The target was a heavy-metal-associated domain-containing protein from Actinomycetota.

Target sequence: MDEFVLGVTGMDCGACERRIEVSLGKVAGVRRVFADHDANQVRVVLDQGGSEAAVRATITAAGFQVKL

Starting nanobody (VHH), numbered sequentially along the chain: QVQLVQSGGGLVQAGGSLRLSCAASVRLSSSYYLGWYRQAPGKQRELVADIGRYGRTYYADSGKGRFTISRDNAKNTVYLQMNRLKPEDTAVYYCHADDMGPGGESAWGQGTQVTVSS

This is the structural model for those sequences.
């Protein structure tokens, strides 16, 4: 079980949170997603098949900026 | 402090169904994930299912296709519908509430025995 927090900008409301959570929910190995637009953070829990790189790529493809 | 009270469970024949319920003592904020875990004798507690604030579900392979997690936010209650039960589903089932927000806390229910006879 791997848990991490990503800095993510470009989320301006709860609709953006929902969109990120829906998009990441389709990524293999993603167990939980919690997006917080006020904190500019996305918390992710992966199972053993998950990839942080895939999570980062998905957020970027959805139109948001992931901090390094 | 969140307290979780479980109901449901019991003895059922293989192929049968049970519905587990778990109610929180207070209204849960939108930052909570709710889930079901199980523990058979001599085994580690394992995830069965998670459900997030927007209703997104995640299922462990063992119950996928047979189990359905749902939540009723107005009642602060999470459910696990278990269909086509097998003897290997025999375990103590625990509900879990986990606050994903900053400084978040978690809580476990008291546990409910599910026994599936062949």
């Amino acid at each position: 079980m791997d848990e991490f927090v990503l800095g993510v900008t470009g989320m301006d409301c709860g609709a953006c949170e929902r969109r990120i959570e829906v998009s990441l929910g389709k990524v293999a190995g993603v167990r939980r997603v919690f997006a917080d637009h006020d904190a500019n953070q996305v918390r992710v829990v992966l199972d053993q098949g998950g990839s942080e790189a895939a999570v980062r790529a998905t957020i970027t493809a959805a139109g948001f900026q992931v901090k390094l | 402090q969140v307290q979780l009270v479980q109901s449901g469970g019991g003895l059922v024949q293989a192929g049968g169904s049970l519905r587990l319920s778990c109610a929180a003592s207070v209204r849960l904020s939108s930052s909570y994930y709710l889930g079901w875990y199980r523990q058979a004798p001599g085994k580690q507690r394992e995830l069965v299912a998670d459900i997030g604030r927007y209703g997104r579900t995640y299922y462990a392979d063992s119950g996928k296709g047979r189990f359905t997690i749902s939540r009723d936010n107005a009642k602060n209650t999470v459910y696990l519908q278990m269909n086509r039960l097998k003897p290997e589903d025999t375990a103590v089932y625990y509900c879990h509430a986990d606050d994903m927000g900053p400084g978040g806390e978690s809580a476990w229910g008291q546990g409910t025995q599910v026994t599936v006879s062949s």

All structures and outcomes were computed by a model that predicts and scores interfaces, and none was confirmed by experiment.

## Variant 1: Y33->F/R56->H

Binder Y33 in CDR1 lay against target R32 and hydrogen-bonded to the backbone of target V33. Binder R56 in CDR2 rested on target G25 and hydrogen-bonded to the target backbone at G25, V30 and R31. With both edits, predicted affinity rose, and this became the best design so far.

F33 gave up the hydrogen bond but touched target F34 as well as R32, while H56 preserved the arginine's contacts. Histidine may suit a site beside target R31 because it offers hydrogen bonds with little positive charge, but neither edit was tested alone.

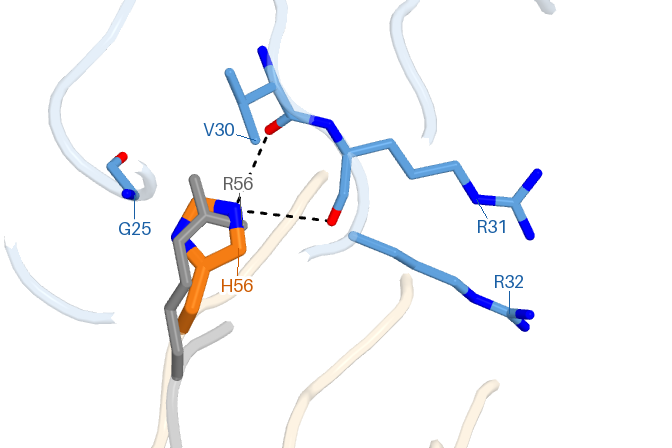
R56->H near target G25, V30, R31 and R32, with the old side chain in gray, the new one in orange and target residues in blue. In every panel, a dashed line is a polar contact in that particular model; the description keeps to bonds found in a majority of the models.

## Variant 2: H56->D

Aspartate replaced binder H56, which bonded to the target backbone at G25, V30 and R31. Predicted binding was weaker, and H56 was kept. D56 lost those bonds and sat close to target E21. A carboxylate cannot donate hydrogen bonds to backbone carbonyls, and repulsion from the glutamate probably added to the cost.

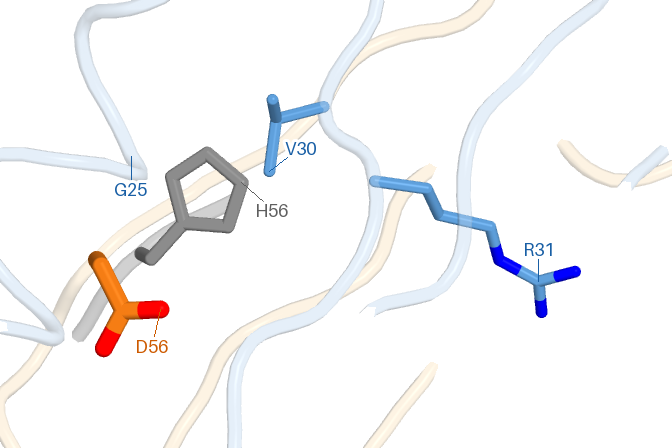
H56->D with target G25, V30 and R31.

## Variant 3: Y58->F/D98->N

Binder Y58 in CDR2 contacted target M1, R31 and D47, with a hydrogen bond to D47. Binder D98 in CDR3 formed a salt bridge with target R32. The variant was inferior by the score and was dropped.

F58 lay against target V30, R31 and D47 without the hydrogen bond, and N98 held R32 through a hydrogen bond in place of the salt bridge. Either loss could have been responsible.

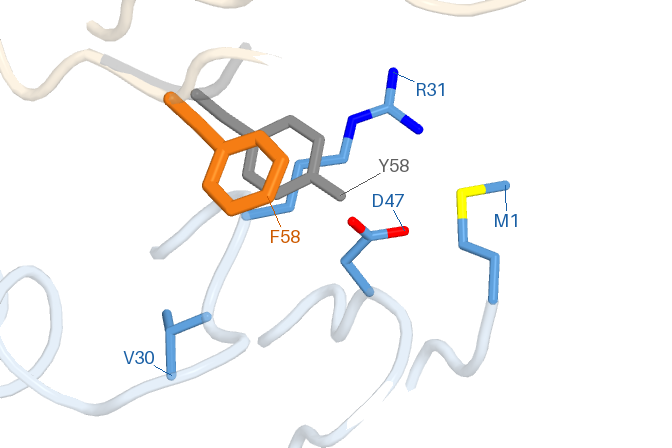
Y58->F with target M1, V30, R31 and D47.

## Variant 4: Y58->N

Binder Y58, which spanned target M1, R31 and D47, was shortened to asparagine. Predicted affinity fell sharply, so the tyrosine stayed. N58 reached only target R31, and binder F33 lost contact with target F34. The small amide apparently supplied neither the ring's broad surface nor the reach needed to bond to D47.

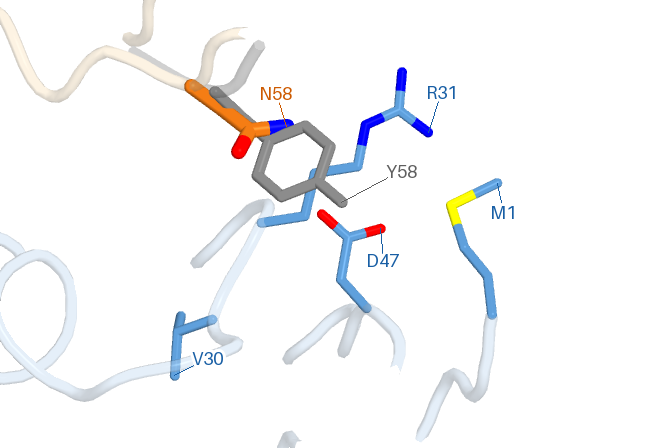
Y58->N beside target M1, V30, R31 and D47.

## Variant 5: Y54->F/G101->L

Binder Y54 in CDR2 rested on R18 and E21 in a target helix, while binder G101 in CDR3 only grazed target F34. Predicted binding was stronger, and both edits were carried forward in the best design so far.

F54 kept the helix contacts, which evidently did not require a hydroxyl. L101 settled against target F34, as binder M100 lost its contact there. Covering this aromatic ring with leucine was a plausible source of the gain, although the two edits were not separated.

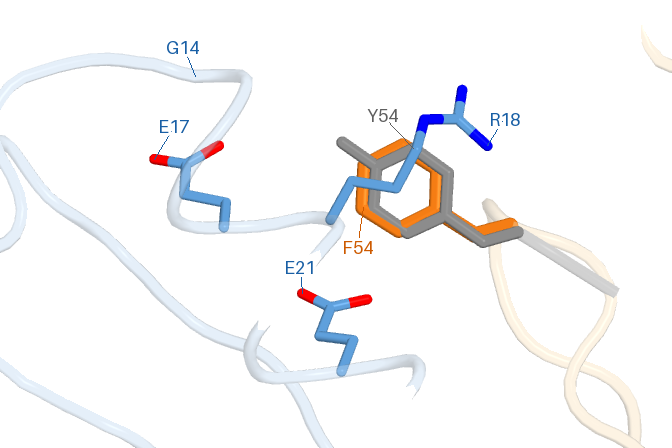
Y54->F with target G14, E17, R18 and E21.

## Variant 6: R53->Y

Binder R53 in CDR2 formed salt bridges with target E17 and E21, lay against F34 and hydrogen-bonded to the backbone of A35. With tyrosine there, predicted affinity was lower, and the edit was discarded.

Y53 made no persistent contact with the target, though binder M100 regained target F34. Arginine probably suited this site because its long, charged side chain could engage the acidic helix and the neighbouring strand together.

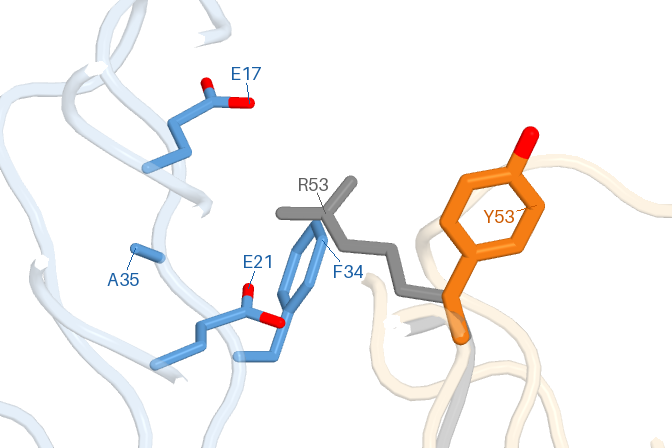
R53->Y with target E17, E21, F34 and A35.

## Variant 7: S31->F/Y58->Q

Binder S31 in CDR1 touched target F34, and binder Y58 contacted target M1, R31 and D47. The pair of edits was far inferior by the score and was not kept. The model could not place this binder with confidence, so no new contacts could be assigned. Crowding near F34 and loss of the tyrosine ring were both possible causes.

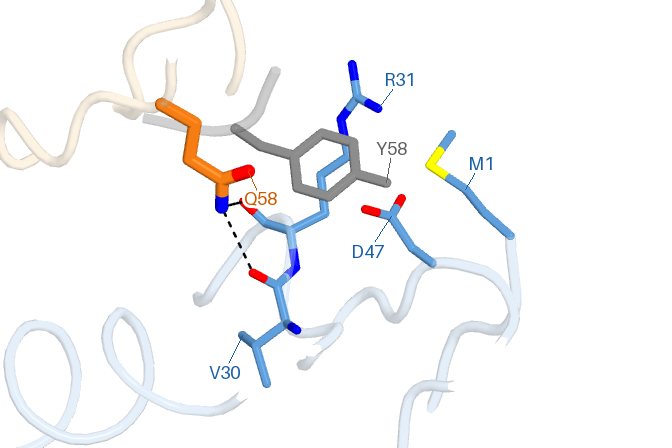
Y58->Q with target M1, V30, R31 and D47.

## Variant 8: F54->H

Histidine replaced binder F54, whose ring lay on target R18 and E21. Predicted affinity fell, and F54 remained. H54 still touched R18 and now hydrogen-bonded to E21, while binder F33 lost a contact with target V33. The new bond apparently did not compensate for a larger, nonpolar ring lying along the aliphatic parts of these helix side chains.

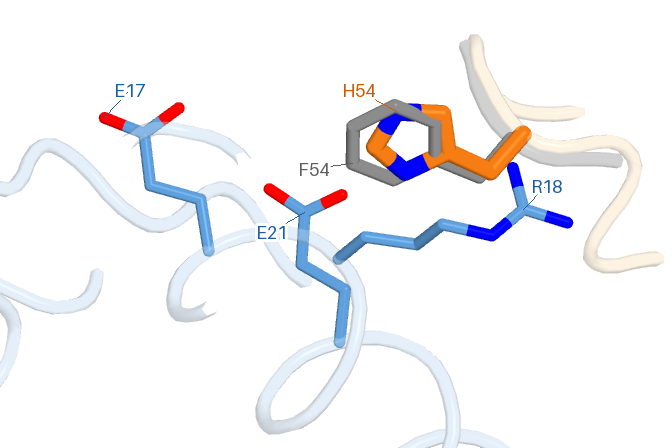
F54->H with target E17, R18 and E21.

## Variant 9: Y58->F

This edit removed only the hydroxyl of binder Y58, the residue that bonded to target D47 and also touched M1 and R31. Predicted binding was weaker than for the best design so far, which was retained.

F58 stayed against R31 and D47 but lost the hydrogen bond and the M1 contact. Because nothing else was edited, the result suggested that the hydroxyl itself contributed, most likely as a donor to the D47 carboxylate.

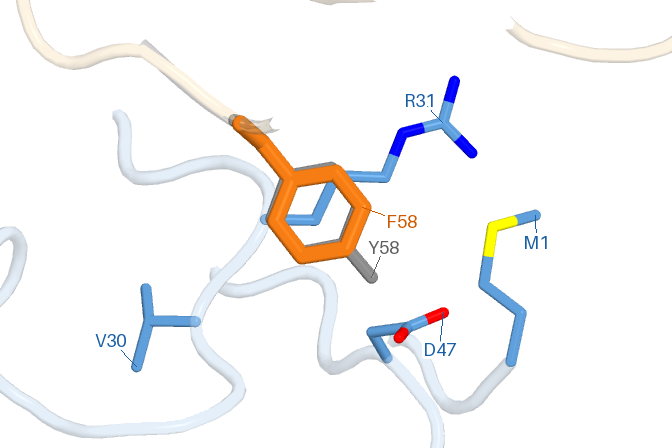
Y58->F among target M1, V30, R31 and D47.

## Variant 10: R53->K/M100->T

Binder R53 linked target E17 and E21 with F34 and A35, and binder M100 in CDR3 lay against target R32 and R43. Predicted affinity was much lower with these edits, and neither was adopted.

No reliable arrangement of the complex emerged. Lysine retains the charge but lacks arginine's flat guanidinium group, and threonine has less reach than methionine, so either change may have contributed.

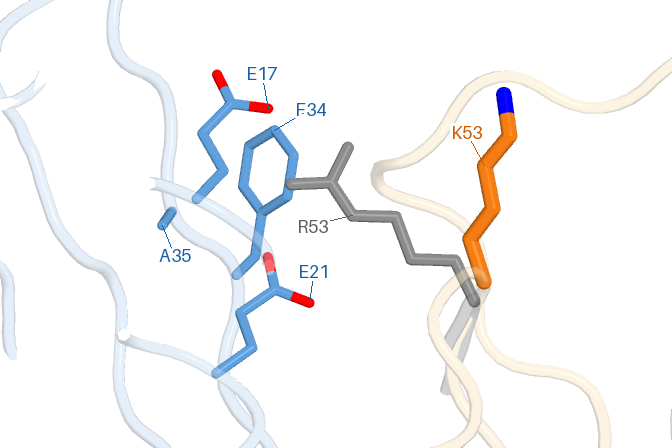
R53->K with target E17, E21, F34 and A35.

## Variant 11: F54->Y/Y58->F

A hydroxyl was restored to binder F54, which touched target R18 and E21, and removed from binder Y58, which bonded to target D47. The combination was inferior by the score and was set aside.

Y54 kept the helix contacts, F58 touched target V30, R31 and D47 without a hydrogen bond, and binder M100 regained target F34. Since Y58->F had already lowered predicted affinity alone, the result said little about position 54.

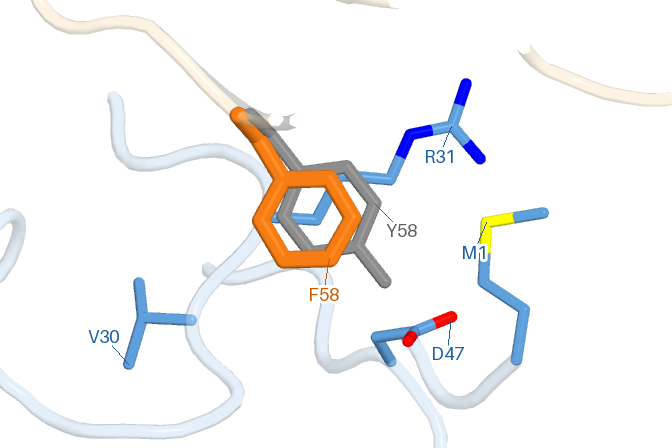
Y58->F next to target M1, V30, R31 and D47.

## Variant 12: Y58->R

Arginine replaced binder Y58 at its site against target M1, R31 and D47. Predicted binding was far weaker, leaving the best design so far unchanged. The binder's placement was too uncertain to interpret. Although arginine could in principle pair with D47, it would also bring positive charge near R31 and remove the aromatic ring, which may have outweighed any attraction.

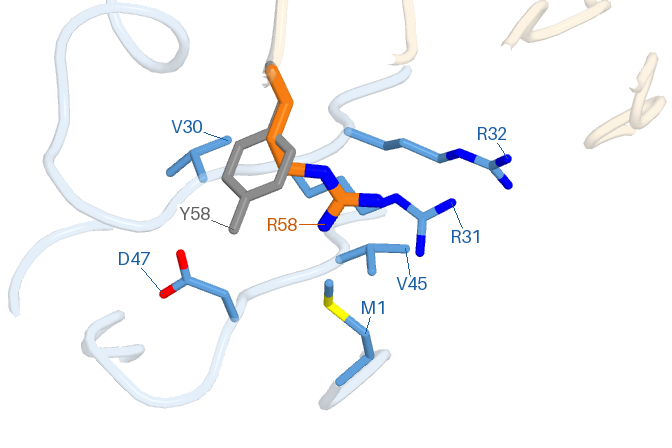
Y58->R, overlaid on the earlier design's pose, with target M1, V30, R31, R32, V45 and D47.

## Variant 13: F33->V/R53->N

Binder F33 covered the target strand at R32, V33 and F34, while binder R53 paired with target E17 and E21 and reached F34 and A35. Predicted affinity fell steeply, and both edits were dropped.

The model found no dependable binding orientation. Shortening both side chains may have loosened the hold on strand and helix at once, but the cost could not be divided between them.

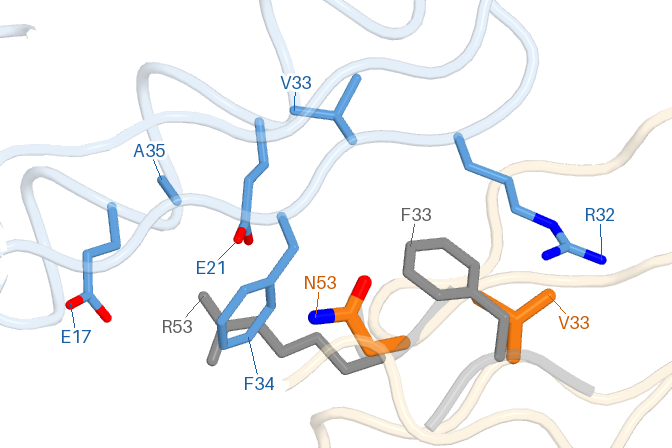
R53->N and F33->V with target E17, E21, R32, V33, F34 and A35.

## Variant 14: S30->T/Y58->E

Binder S30 in CDR1 made only glancing contact with target F34, whereas binder Y58 engaged target M1, R31 and D47. By the score this variant was markedly inferior, and it was not carried forward.

T30 remained peripheral, and binder M100 regained target F34. E58 touched target R31 but put a negative charge near D47. Replacing a hydrogen bond with repulsion seemed the likelier cause, though the edits were not isolated.

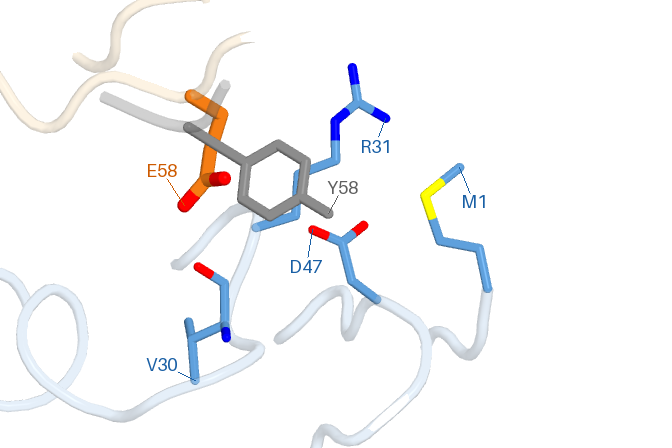
Y58->E with target M1, V30, R31 and D47.

## Variant 15: F33->Y

Binder F33, lying over target R32, V33 and F34, was returned to the starting tyrosine. Predicted affinity was higher, and the variant became the best design so far.

Y33 lay against R32 and recovered its hydrogen bond to the V33 backbone. Binder D50 also gained close contact with target R32, as did binder M100 with target F34. The hydroxyl probably helped by anchoring the ring to the strand. This suggested that the gain in variant 1 had come from R56->H, although positions 54 and 101 had changed in between.

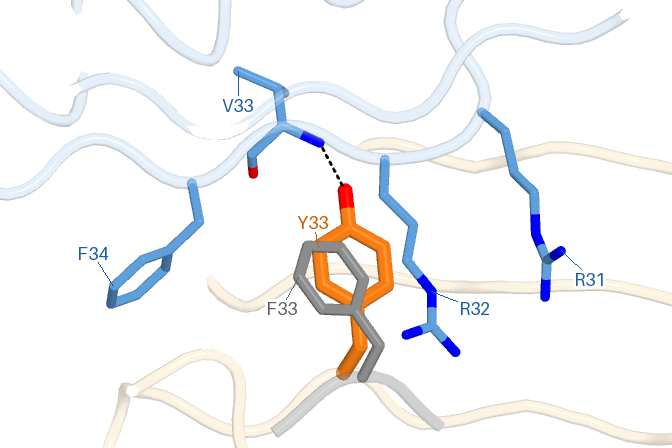
F33->Y with target R31, R32, V33 and F34.

## Variant 16: P102->A

Alanine replaced binder P102, a CDR3 residue that only brushed target R43. Predicted affinity was essentially unchanged, and proline was kept. A102 had no lasting contact with the target, consistent with a peripheral position where the proline ring contributed little.

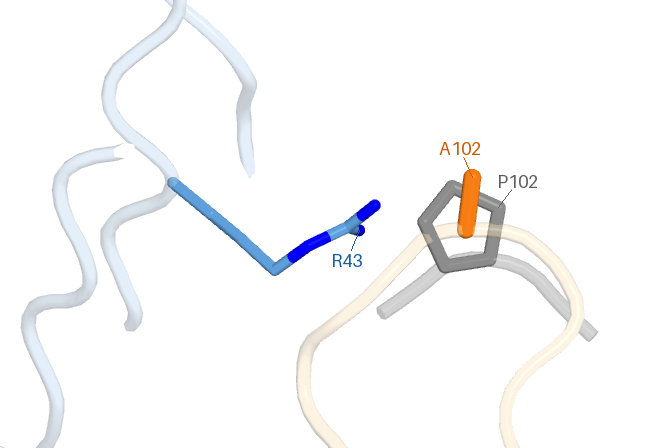
P102->A with target R43.

## Variant 17: R53->K/H96->F

Binder R53 engaged target E17, E21, F34 and A35, while binder H96 in CDR3 scarcely reached target R32. Predicted binding was much weaker, and neither edit was retained.

K53 preserved the salt bridges to E17 and E21 but lost the F34 contact and the backbone bond to A35. F96 remained marginal to R32. Binder framework residues Y37 and L47 lost their hold on target R31, and binder D50 fitted less closely against R32, although binder M100 and P102 gained contacts with target V33 and R43, respectively. Charge alone may therefore have been insufficient at position 53, but lysine was never tested singly, and F96 could have disturbed its neighbours.

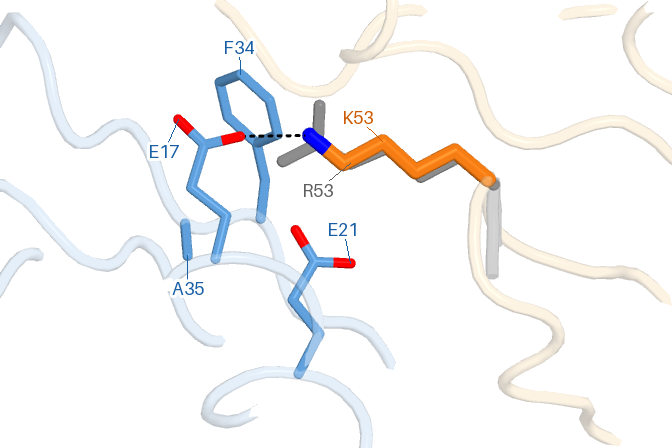
R53->K beside target E17, E21, F34 and A35.

## Final design

The best design overall was variant 15, which differed from the start by Y54->F/R56->H/G101->L. Its predicted affinity was far higher than that of the starting nanobody, and its interface was modelled with confidence.

Final sequence: QVQLVQSGGGLVQAGGSLRLSCAASVRLSSSYYLGWYRQAPGKQRELVADIGRFGHTYYADSGKGRFTISRDNAKNTVYLQMNRLKPEDTAVYYCHADDMLPGGESAWGQGTQVTVSS

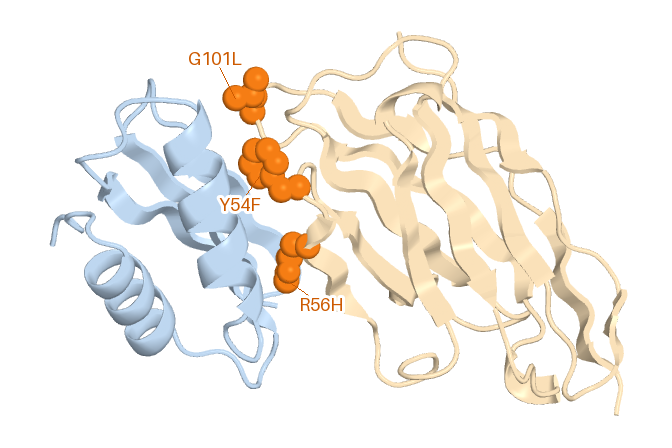
The whole final complex, with the target in pale blue, the binder in pale orange and side chains that differ from the start as orange spheres.

## What the predictions favored

The predictions most consistently favored arginine at binder position 53, joining target E17 and E21 to F34 and A35, and tyrosine at 58, with its ring on target R31 and its hydroxyl bonded to D47. Tyrosine was also preferred to phenylalanine at binder position 33, where it bonded to the target V33 backbone.

A phenyl ring at binder position 54 suited the target helix better than histidine did. Histidine at 56, against the target backbone, and leucine at 101, against target F34, belonged to the favored design, though each entered alongside another edit. Target R31 and R32 were further held by salt bridges from binder D50 and D98 and by contacts from binder Y37, L47 and M100, none of which was tested alone.

The predictions argued against acidic side chains at binder positions 56 and 58, near target E21 and D47, against removing the hydroxyl at 33 or 58, and against replacing R53. Every variant without an aromatic ring at binder position 58 had far lower predicted affinity.